A phenylalanine on a loop of the target, a PilZ domain-containing protein from Sphingomonas, stood out from the arginines and lysine just before it in the chain. This loop and the neighbouring strands formed the site for an antibody Fv. The structures and binding effects described here were all computed, and nothing was measured.

Target sequence: MPTSVMNVRPQARRKIFQLGELCLGDRSLRVHLLDVSEGGARLHCPTVLSVGTAVTLRWQQENWRAVVVWAGSNKCGVRFIAPLAHSSIEALTAPL

Starting design: VH: QVQLQQSGAELMNPGASVKISCKSTGYTSRYYEIEWVKQRPGHGLEWMGEIYPIAGLTNHNEKFKGKAIFTADASSNTAYMELSSLTSEDSAVYYCARTELYAEILLEYWGQGTLVTVSA VL: DVLMTQTPLSLPVSLGDQASISCRSSQTLDLFPGSTDLEWYLQKPGQSPKLLIYKVSNRASGVPDRVSGSGSGTDFTLKISRVEAEDLGVYYCFQDLFSPATFGGGTKLEIK

Computed backbone of the complex, before any changes:
Amino acid sequence: MPTSVMNVRPQARRKIFQLGELCLGDRSLRVHLLDVSEGGARLHCPTVLSVGTAVTLRWQQENWRAVVVWAGSNKCGVRFIAPLAHSSIEALTAPL
Amino acid sequence: QVQLQQSGAELMNPGASVKISCKSTGYTSRYYEIEWVKQRPGHGLEWMGEIYPIAGLTNHNEKFKGKAIFTADASSNTAYMELSSLTSEDSAVYYCARTELYAEILLEYWGQGTLVTVSA
Amino acid sequence: DVLMTQTPLSLPVSLGDQASISCRSSQTLDLFPGSTDLEWYLQKPGQSPKLLIYKVSNRASGVPDRVSGSGSGTDFTLKISRVEAEDLGVYYCFQDLFSPATFGGGTKLEIK
Repeated sequence: MPTSVMNVRPQARRKIFQLGELCLGDRSLRVHLLDVSEGGARLHCPTVLSVGTAVTLRWQQENWRAVVVWAGSNKCGVRFIAPLAHSSIEALTAPL
Repeated sequence: QVQLQQSGAELMNPGASVKISCKSTGYTSRYYEIEWVKQRPGHGLEWMGEIYPIAGLTNHNEKFKGKAIFTADASSNTAYMELSSLTSEDSAVYYCARTELYAEILLEYWGQGTLVTVSA
Repeated sequence: DVLMTQTPLSLPVSLGDQASISCRSSQTLDLFPGSTDLEWYLQKPGQSPKLLIYKVSNRASGVPDRVSGSGSGTDFTLKISRVEAEDLGVYYCFQDLFSPATFGGGTKLEIK
């Protein structure tokens, strides 16, 4: 990838406001997706989660495996195990 | 173009409470957040927290939890911050800033600031 | 909390000089590829902060191309190729990847 492309990407992280579900073992938590990129998301999550927790983020018919990489202040950041498809990002960032 | 208009300067006694307003005009989208920033005289900018008016969701810098309360009236595009138990450490200019959801820019629009002065 | 360290704290220049301002974060801001939300603001005396640069290197509307941003990881730089009077003020870097969001301490660009 050319160095000049590294600073501007079509799937850059965007602020959003989407209702989703965070699944952890036999629990599921209602969350809001606050921003999203191919590699991760920030969530409003009232339940405090431990860093390193494996989760599945559900949105509509999509399920994305992720790991909690930071948590606190009713928010957490998750890193997706596999990058989100371009079509998923477009769907998440389209107004309803 | 969005503009943010904040309420006017306040001179307050120690121990009192003050409520600052931040009204958005020129754009009517419900998809935004309002963030609050403190600037003490001779100091830099300090992020205090945020509110998503569409759902009333708030997030605090832990330093200001218990000091600041964020509320909003989404129908009038107005957000509020209430500061309680005022001390001289609360004397500052307080800014609101607006981040559009479904966009890439953070803190794109800023209010003019509200000076709060807490007398001795 | 992510600490954002700006250097220098004060940068005296002559009009026409190049200016370079450093911002270093205590944690990498490249956690998610293509999503580095490092921004730069200018606050002129008596005014609110104004956005200059978003996502490391993108100029906000109305910002002249003599103002540029670059960097990655923990190291970010704002450059002004030819300082003009309208560039004077305090520059702040900002991150909102980690909560709480944090600003750098500021760099005052002023005339010698």

Numbering is sequential along each chain. Binder residues are marked VH or VL, and unmarked residues belong to the target. At the outset, VH CDR2 gathered around that phenylalanine, Phe17, VH CDR3 ran alongside Arg14 to Gln18, and VL reached Arg13, Arg42 and Trp70. Each step mutated the template, the best design up to that point, and was compared with it.

## Step 1: VL 32

With valine installed in place of VL Phe32, the binder was predicted to be inferior. The phenyl ring had rested against Gly39, Gly40, Val78 and Arg79, whereas valine only grazed Ser37 and Gly39. Glycines leave backbone open for a flat ring to cover, and valine was probably too short to do so. The starting design remained the template.

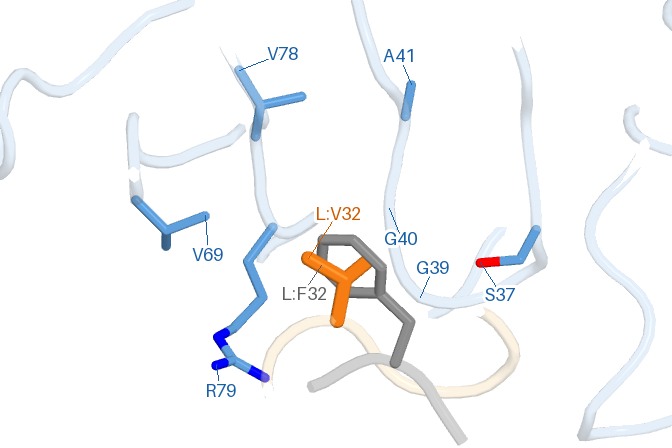
Valine in place of VL Phe32 near Gly39, Gly40, Val78 and Arg79, with the old side chain gray, the new one orange and target residues blue. Here and below, any dashes link polar atoms that lie close in one sampled model; some don't hold up in repeat predictions, and the text doesn't count them.

## Step 2: VH 52 and 104, VL 97

Bearing aspartate in place of VH Tyr52, tyrosine in place of VH Glu104 and tryptophan in place of VL Leu97, the binder was expected to bind far less strongly. It could not be placed reliably on the target. In the template, VH Tyr52 lay against Phe17 and Leu34, VH Glu104 formed a salt bridge with Arg14, and VL Leu97 made only glancing contacts. Burying a charge, losing an ion pair or adding bulk could each have contributed. None of the mutations was kept.

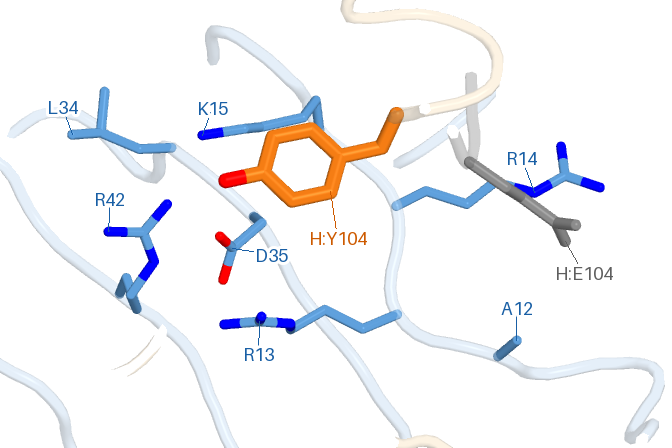
Tyrosine in place of VH Glu104, laid onto the template's pose near Arg13, Arg14 and Lys15.

## Step 3: VL 96

Tyrosine in place of VL Asp96 was assessed as probably a far worse binder, and no dependable pose emerged. The aspartate had formed salt bridges with Lys15 and Arg42. A small acid suits a spot between positive charges, and a large neutral ring presumably could neither fit nor balance them. The aspartate stayed.

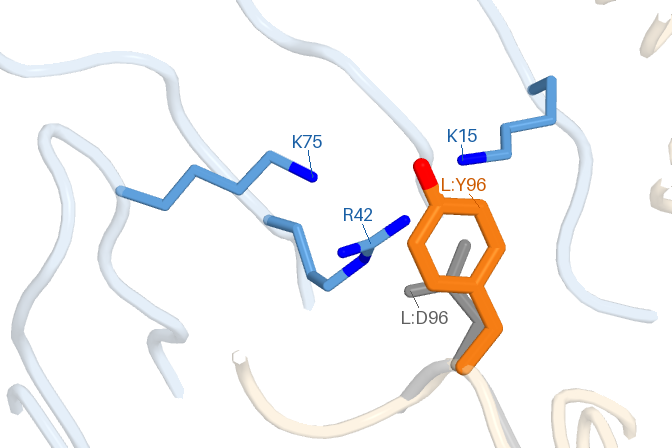
Tyrosine in place of VL Asp96, laid onto the template's pose beside Lys15, Arg42 and Lys75.

## Step 4: VH 101

The variant with valine in place of VH Leu101, set against the template, was a roughly equivalent binder in the prediction. Hydrophobic contact moved from Phe17 to Ile16. VH Tyr102 lost hydrogen bonds to Lys15, Phe17 and Gln18 but reached Pro95, while the VH Thr58 backbone gained bonds to His44 and Asn74. These shifts may have cancelled out, and the template was unchanged.

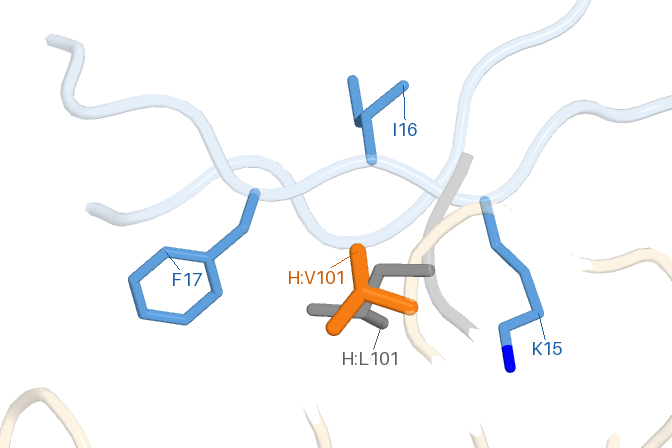
Valine in place of VH Leu101, with Lys15, Ile16 and Phe17.

## Step 5: VH 52 and 57, VL 58

For the variant with valine in place of VH Tyr52, phenylalanine in place of VH Leu57 and leucine in place of VL Asn58, predicted affinity fell. The valine still met Phe17 but no longer reached Leu34. VH Phe57 kept the leucine's partners, Phe17, His32 and His44, and VL Leu58 found a new one in Arg9. VH Tyr102 lost its bond to Gln18. Thinner packing at VH 52 was a plausible cause, though not isolated here. The variant was set aside.

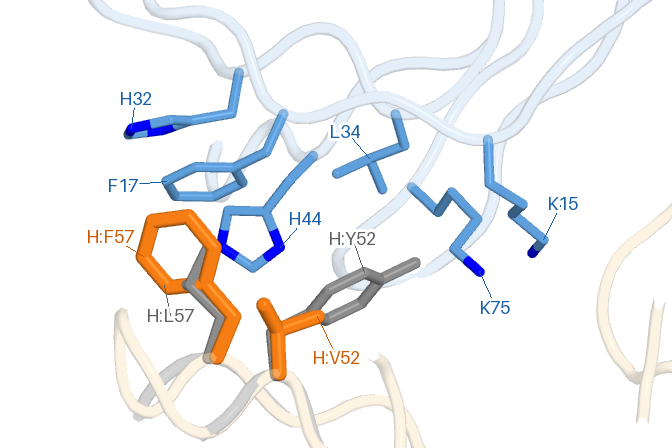
Phenylalanine in place of VH Leu57 and valine in place of VH Tyr52, near Phe17, His32, Leu34 and His44.

## Step 6: VH 52

With valine installed in place of VH Tyr52 and nothing else changed, the binder was predicted to be far inferior. Contact with Leu34 and the bond from VH Tyr102 to Gln18 disappeared again, as did the salt bridge from VH Glu104 to Arg14. New backbone bonds to His44 and Arg14 evidently did not compensate. The milder loss in step 5 suggested that one or both accompanying mutations had cushioned the valine. Tyrosine was retained.

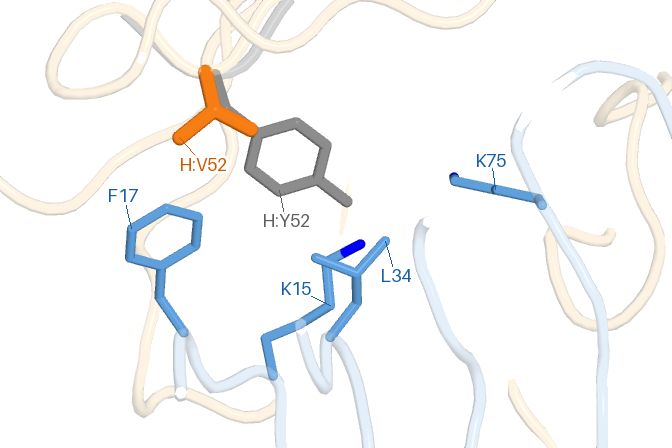
Valine in place of VH Tyr52, with Lys15, Phe17, Leu34 and Lys75.

## Step 7: VH 102, VL 35 and 37

Bearing arginine in place of VH Tyr102, tyrosine in place of VL Ser35 and phenylalanine in place of VL Asp37, the binder was expected to bind much less strongly, and its pose was unresolved. VH Tyr102 had lain against Ile16 and Thr93 while hydrogen bonding to Lys15, Phe17 and Gln18. Both VL residues had touched Arg13, the aspartate through a salt bridge. Adding positive charge and removing an acid probably suited this basic site poorly, but the effects could not be separated. The template stood.

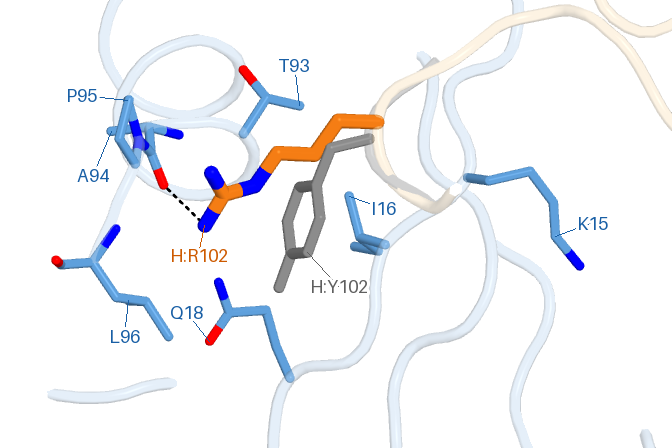
Arginine in place of VH Tyr102, near Ile16, Gln18 and Thr93.

## Step 8: VH 103

Proline in place of VH Ala103 was judged likely to make a much worse binder, with no trustworthy placement on the target. The alanine had shared a main-chain hydrogen bond with Lys15. Proline lacks an amide hydrogen and restricts the backbone, so it may have disrupted the pairing this template used. It was not adopted at this step.

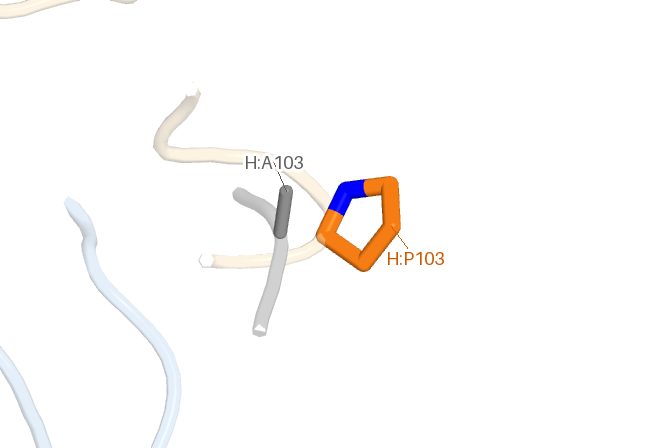
Proline in place of VH Ala103, laid onto the template's pose, with no target residue close enough to be drawn.

## Step 9: VH 59 and 101, VL 37 and 97

This variant carried serine in place of VH Asn59, phenylalanine in place of VH Leu101, tyrosine in place of VL Asp37 and serine in place of VL Leu97. Set against the template, it was predicted to bind about equally well. The new VH residues kept their contacts with Lys75 and Phe17, and VL 97 stayed peripheral. VL Tyr37 exchanged the Arg13 salt bridge for a hydrogen bond to that residue's backbone and contact with Asp35, perhaps a fair trade. VH Glu104 let go of Arg14. Nothing was carried forward.

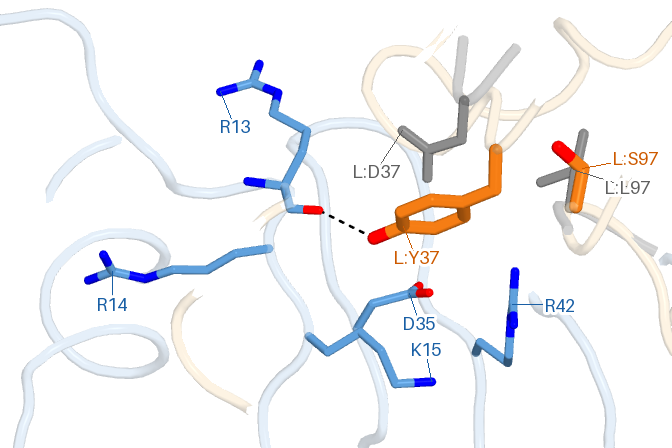
Tyrosine in place of VL Asp37 and serine in place of VL Leu97, near Arg13, Asp35 and Arg42.

## Step 10: VL 33

For the variant with phenylalanine in place of VL Pro33, predicted affinity rose. Proline had made no lasting contact, whereas the ring settled against Arg13, Ser37, Gly40, Ala41 and Arg42. Its neighbour VL Phe32 also gained Ala41 and Gly77, although VL Ser35 left Arg13. An aromatic face can lie against both exposed backbone and arginine side chains, and this one appeared to cover unused surface. The variant became the template.

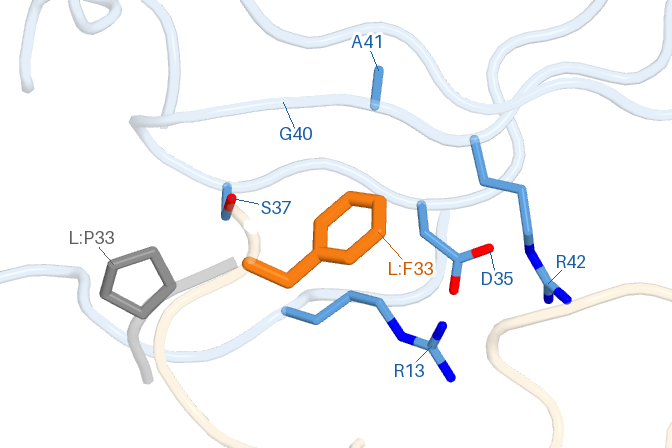
Phenylalanine in place of VL Pro33 among Arg13, Ser37, Gly40, Ala41 and Arg42, with the old binder laid onto the new pose.

## Step 11: VH 52

With methionine installed in place of VH Tyr52, the binder was predicted to be greatly inferior and had no credible pose. Methionine is long and hydrophobic, but also flexible. Together with the valine result, this suggested that Phe17 and Leu34 favored a broad, rigid ring over mere hydrophobicity. The template kept its tyrosine.

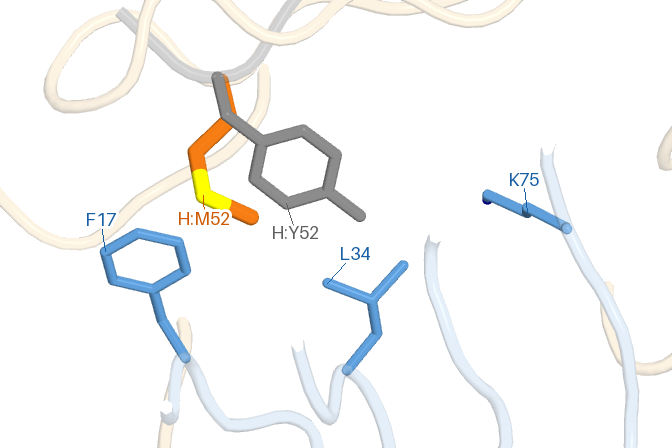
Methionine in place of VH Tyr52, with Phe17, Leu34 and Lys75.

## Step 12: VH 103, VL 34 and 98

Bearing proline in place of VH Ala103, aspartate in place of VL Gly34 and leucine in place of VL Phe98, the binder was expected to bind more strongly. In this template the alanine only brushed Lys15, so proline may have had less to disrupt than in step 8. Its backbone bonded to Gln11, and VH Leu106 engaged Arg9 and Gln11, while VH Leu101 left Phe17. VL Asp34 lay loosely by Gly39, and VL Leu98 preserved contact with Trp70. No mutation could be credited alone, and all three entered the template.

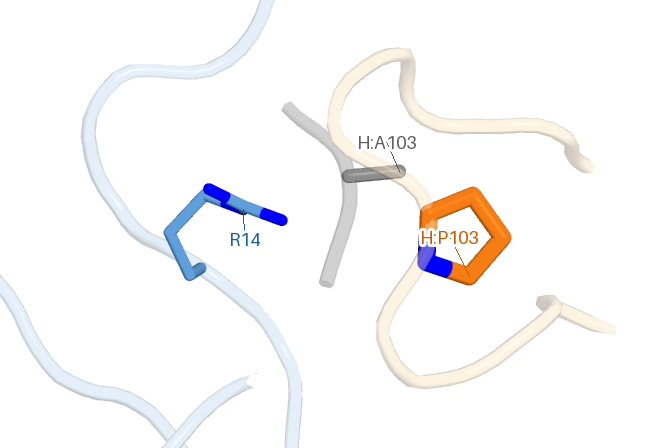
Proline in place of VH Ala103 near Arg14, with the old binder laid onto the new pose.

## Step 13: VH 33, 55 and 105, VL 58

Lysine in place of VH Glu33, serine in place of VH Ala55, glutamate in place of VH Ile105 and threonine in place of VL Asn58 together gave what was probably a better binder. The contacts did not readily explain this prediction. VH Lys33 replaced a salt bridge to Lys15 with like charge near Lys15 and Arg42, and the recent backbone bonds to Arg9 and Gln11 vanished. VH Ser55 still touched Phe17, while VH Glu105 and VL Thr58 had no stable partner. Possible compensation came from VL Asp96 pairing with Lys15, VL Leu31 meeting Trp70 and VL Asp37 lying closer along Arg13. All four mutations joined the template.

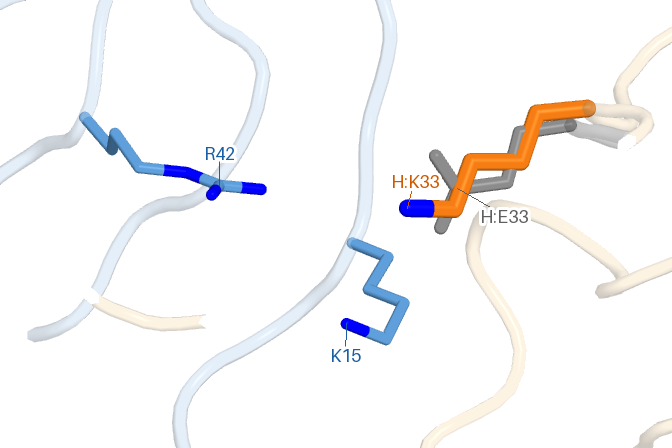
Lysine in place of VH Glu33, beside Lys15 and Arg42.

## Step 14: VH 59 and 102, VL 98

The variant with glutamine in place of VH Asn59, tryptophan in place of VH Tyr102 and isoleucine in place of VL Leu98, set against the template, was a far weaker binder in the model. Tryptophan kept the backbone bonds to Arg14 and Lys15 but shifted toward Ala94 and Pro95, giving up Ile16 and the bonds to Phe17 and Gln18. VL Ile98 scarcely reached Trp70, while VH Gln59 added His44. Either loss could have mattered, and the variant was dropped.

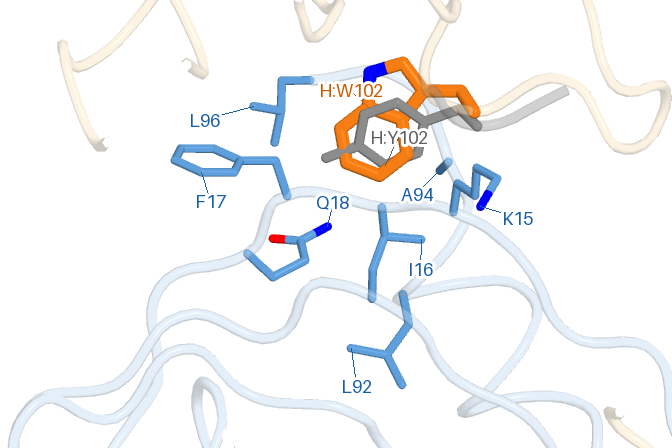
Tryptophan in place of VH Tyr102, near Ile16, Phe17, Gln18 and Ala94.

## Step 15: VH 33, 52 and 59, VL 98

For the variant with histidine in place of VH Lys33, glycine in place of VH Tyr52, glycine in place of VH Asn59 and phenylalanine in place of VL Leu98, computed affinity fell steeply. No convincing complex was modelled. The glycines removed side chains that had met Phe17, Leu34 and Lys75. Earlier steps made VH 52 the main suspect, without proving it responsible. The template was retained.

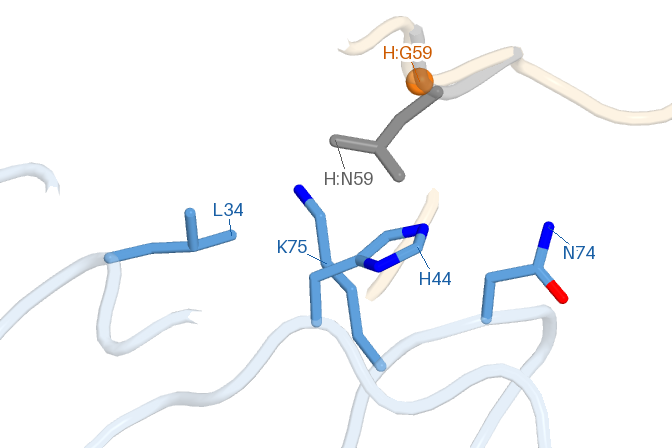
Glycine in place of VH Asn59, laid onto the template's pose near His44, Asn74 and Lys75.

## Step 16: VL 37

With glycine installed in place of VL Asp37, the binder was predicted to be much poorer. The salt bridge to Arg13 gave way to a faint contact. Elsewhere, VL Phe32 left Val69 and Gly77, and VH Tyr102 lost Gln18. Unlike the tyrosine in step 9, glycine offered no substitute grip on Arg13, and it may also have loosened the loop. Aspartate was kept.

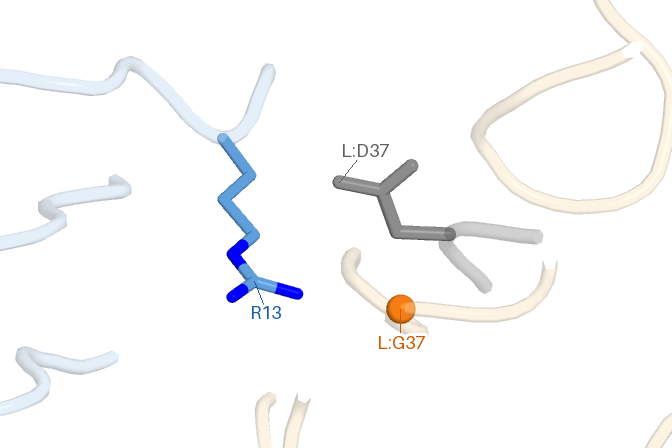
Glycine in place of VL Asp37, next to Arg13.

## Step 17: VH 102

Bearing serine in place of VH Tyr102, the binder was expected to bind far less strongly. The hydrogen bonds along Arg14 to Gln18 and the contact with Ile16 were gone, leaving slight touches on Lys15 and Thr93. Serine retained a hydroxyl, but apparently lacked the reach and ring surface to anchor the loop. The template did not change.

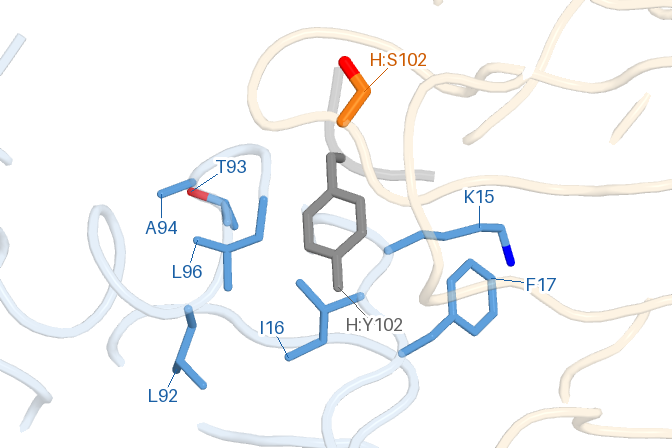
Serine in place of VH Tyr102, near Lys15, Ile16, Phe17 and Thr93.

## The best design and its site

The best design came from step 13 and combined the mutations of steps 10, 12 and 13. It was predicted to bind far better than the start, with a confidently modelled interface.

Final design: VH: QVQLQQSGAELMNPGASVKISCKSTGYTSRYYKIEWVKQRPGHGLEWMGEIYPISGLTNHNEKFKGKAIFTADASSNTAYMELSSLTSEDSAVYYCARTELYPEELLEYWGQGTLVTVSA VL: DVLMTQTPLSLPVSLGDQASISCRSSQTLDLFFDSTDLEWYLQKPGQSPKLLIYKVSTRASGVPDRVSGSGSGTDFTLKISRVEAEDLGVYYCFQDLLSPATFGGGTKLEIK

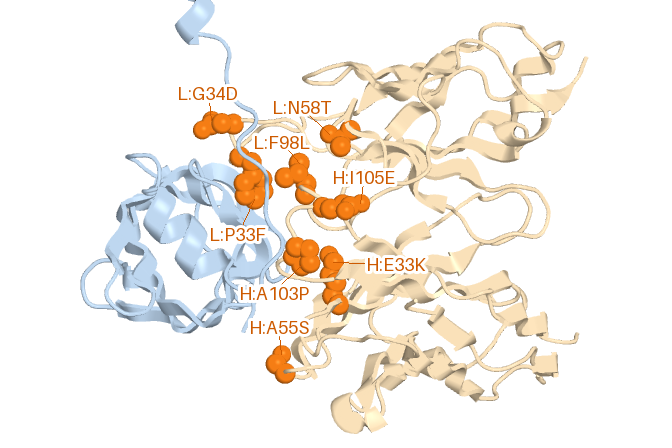
The final complex, with the target pale blue, the binder pale orange and side chains that differ from the start as orange spheres.

The predictions favored aromatic rings at the main anchors: tyrosine at VH 52 against Phe17 and Leu34, tyrosine at VH 102 along Arg14 to Gln18, and phenylalanines at VL 32 and VL 33 over the surface around Gly40, Ala41 and Arg42. VL Phe33 was the only gain traced to a single mutation.

Among the basic residues, they favored aspartate at VL 96, and at VL 37 a side chain able to hold Arg13, with aspartate retained and tyrosine tolerated in combination. Charge matching was not a complete guide, since the best design carried VH Lys33 beside Lys15 and Arg42. VH 101 accepted different hydrophobic residues, and phenylalanine or leucine at VL 98 maintained contact with Trp70.

The predictions argued against shrinking the aromatic anchors, a flexible substitute at VH 52, a bulky neutral ring at VL 96 and glycine at VL 37. Proline at VH 103 depended on its context, and was best avoided where the alanine's backbone still paired with Lys15.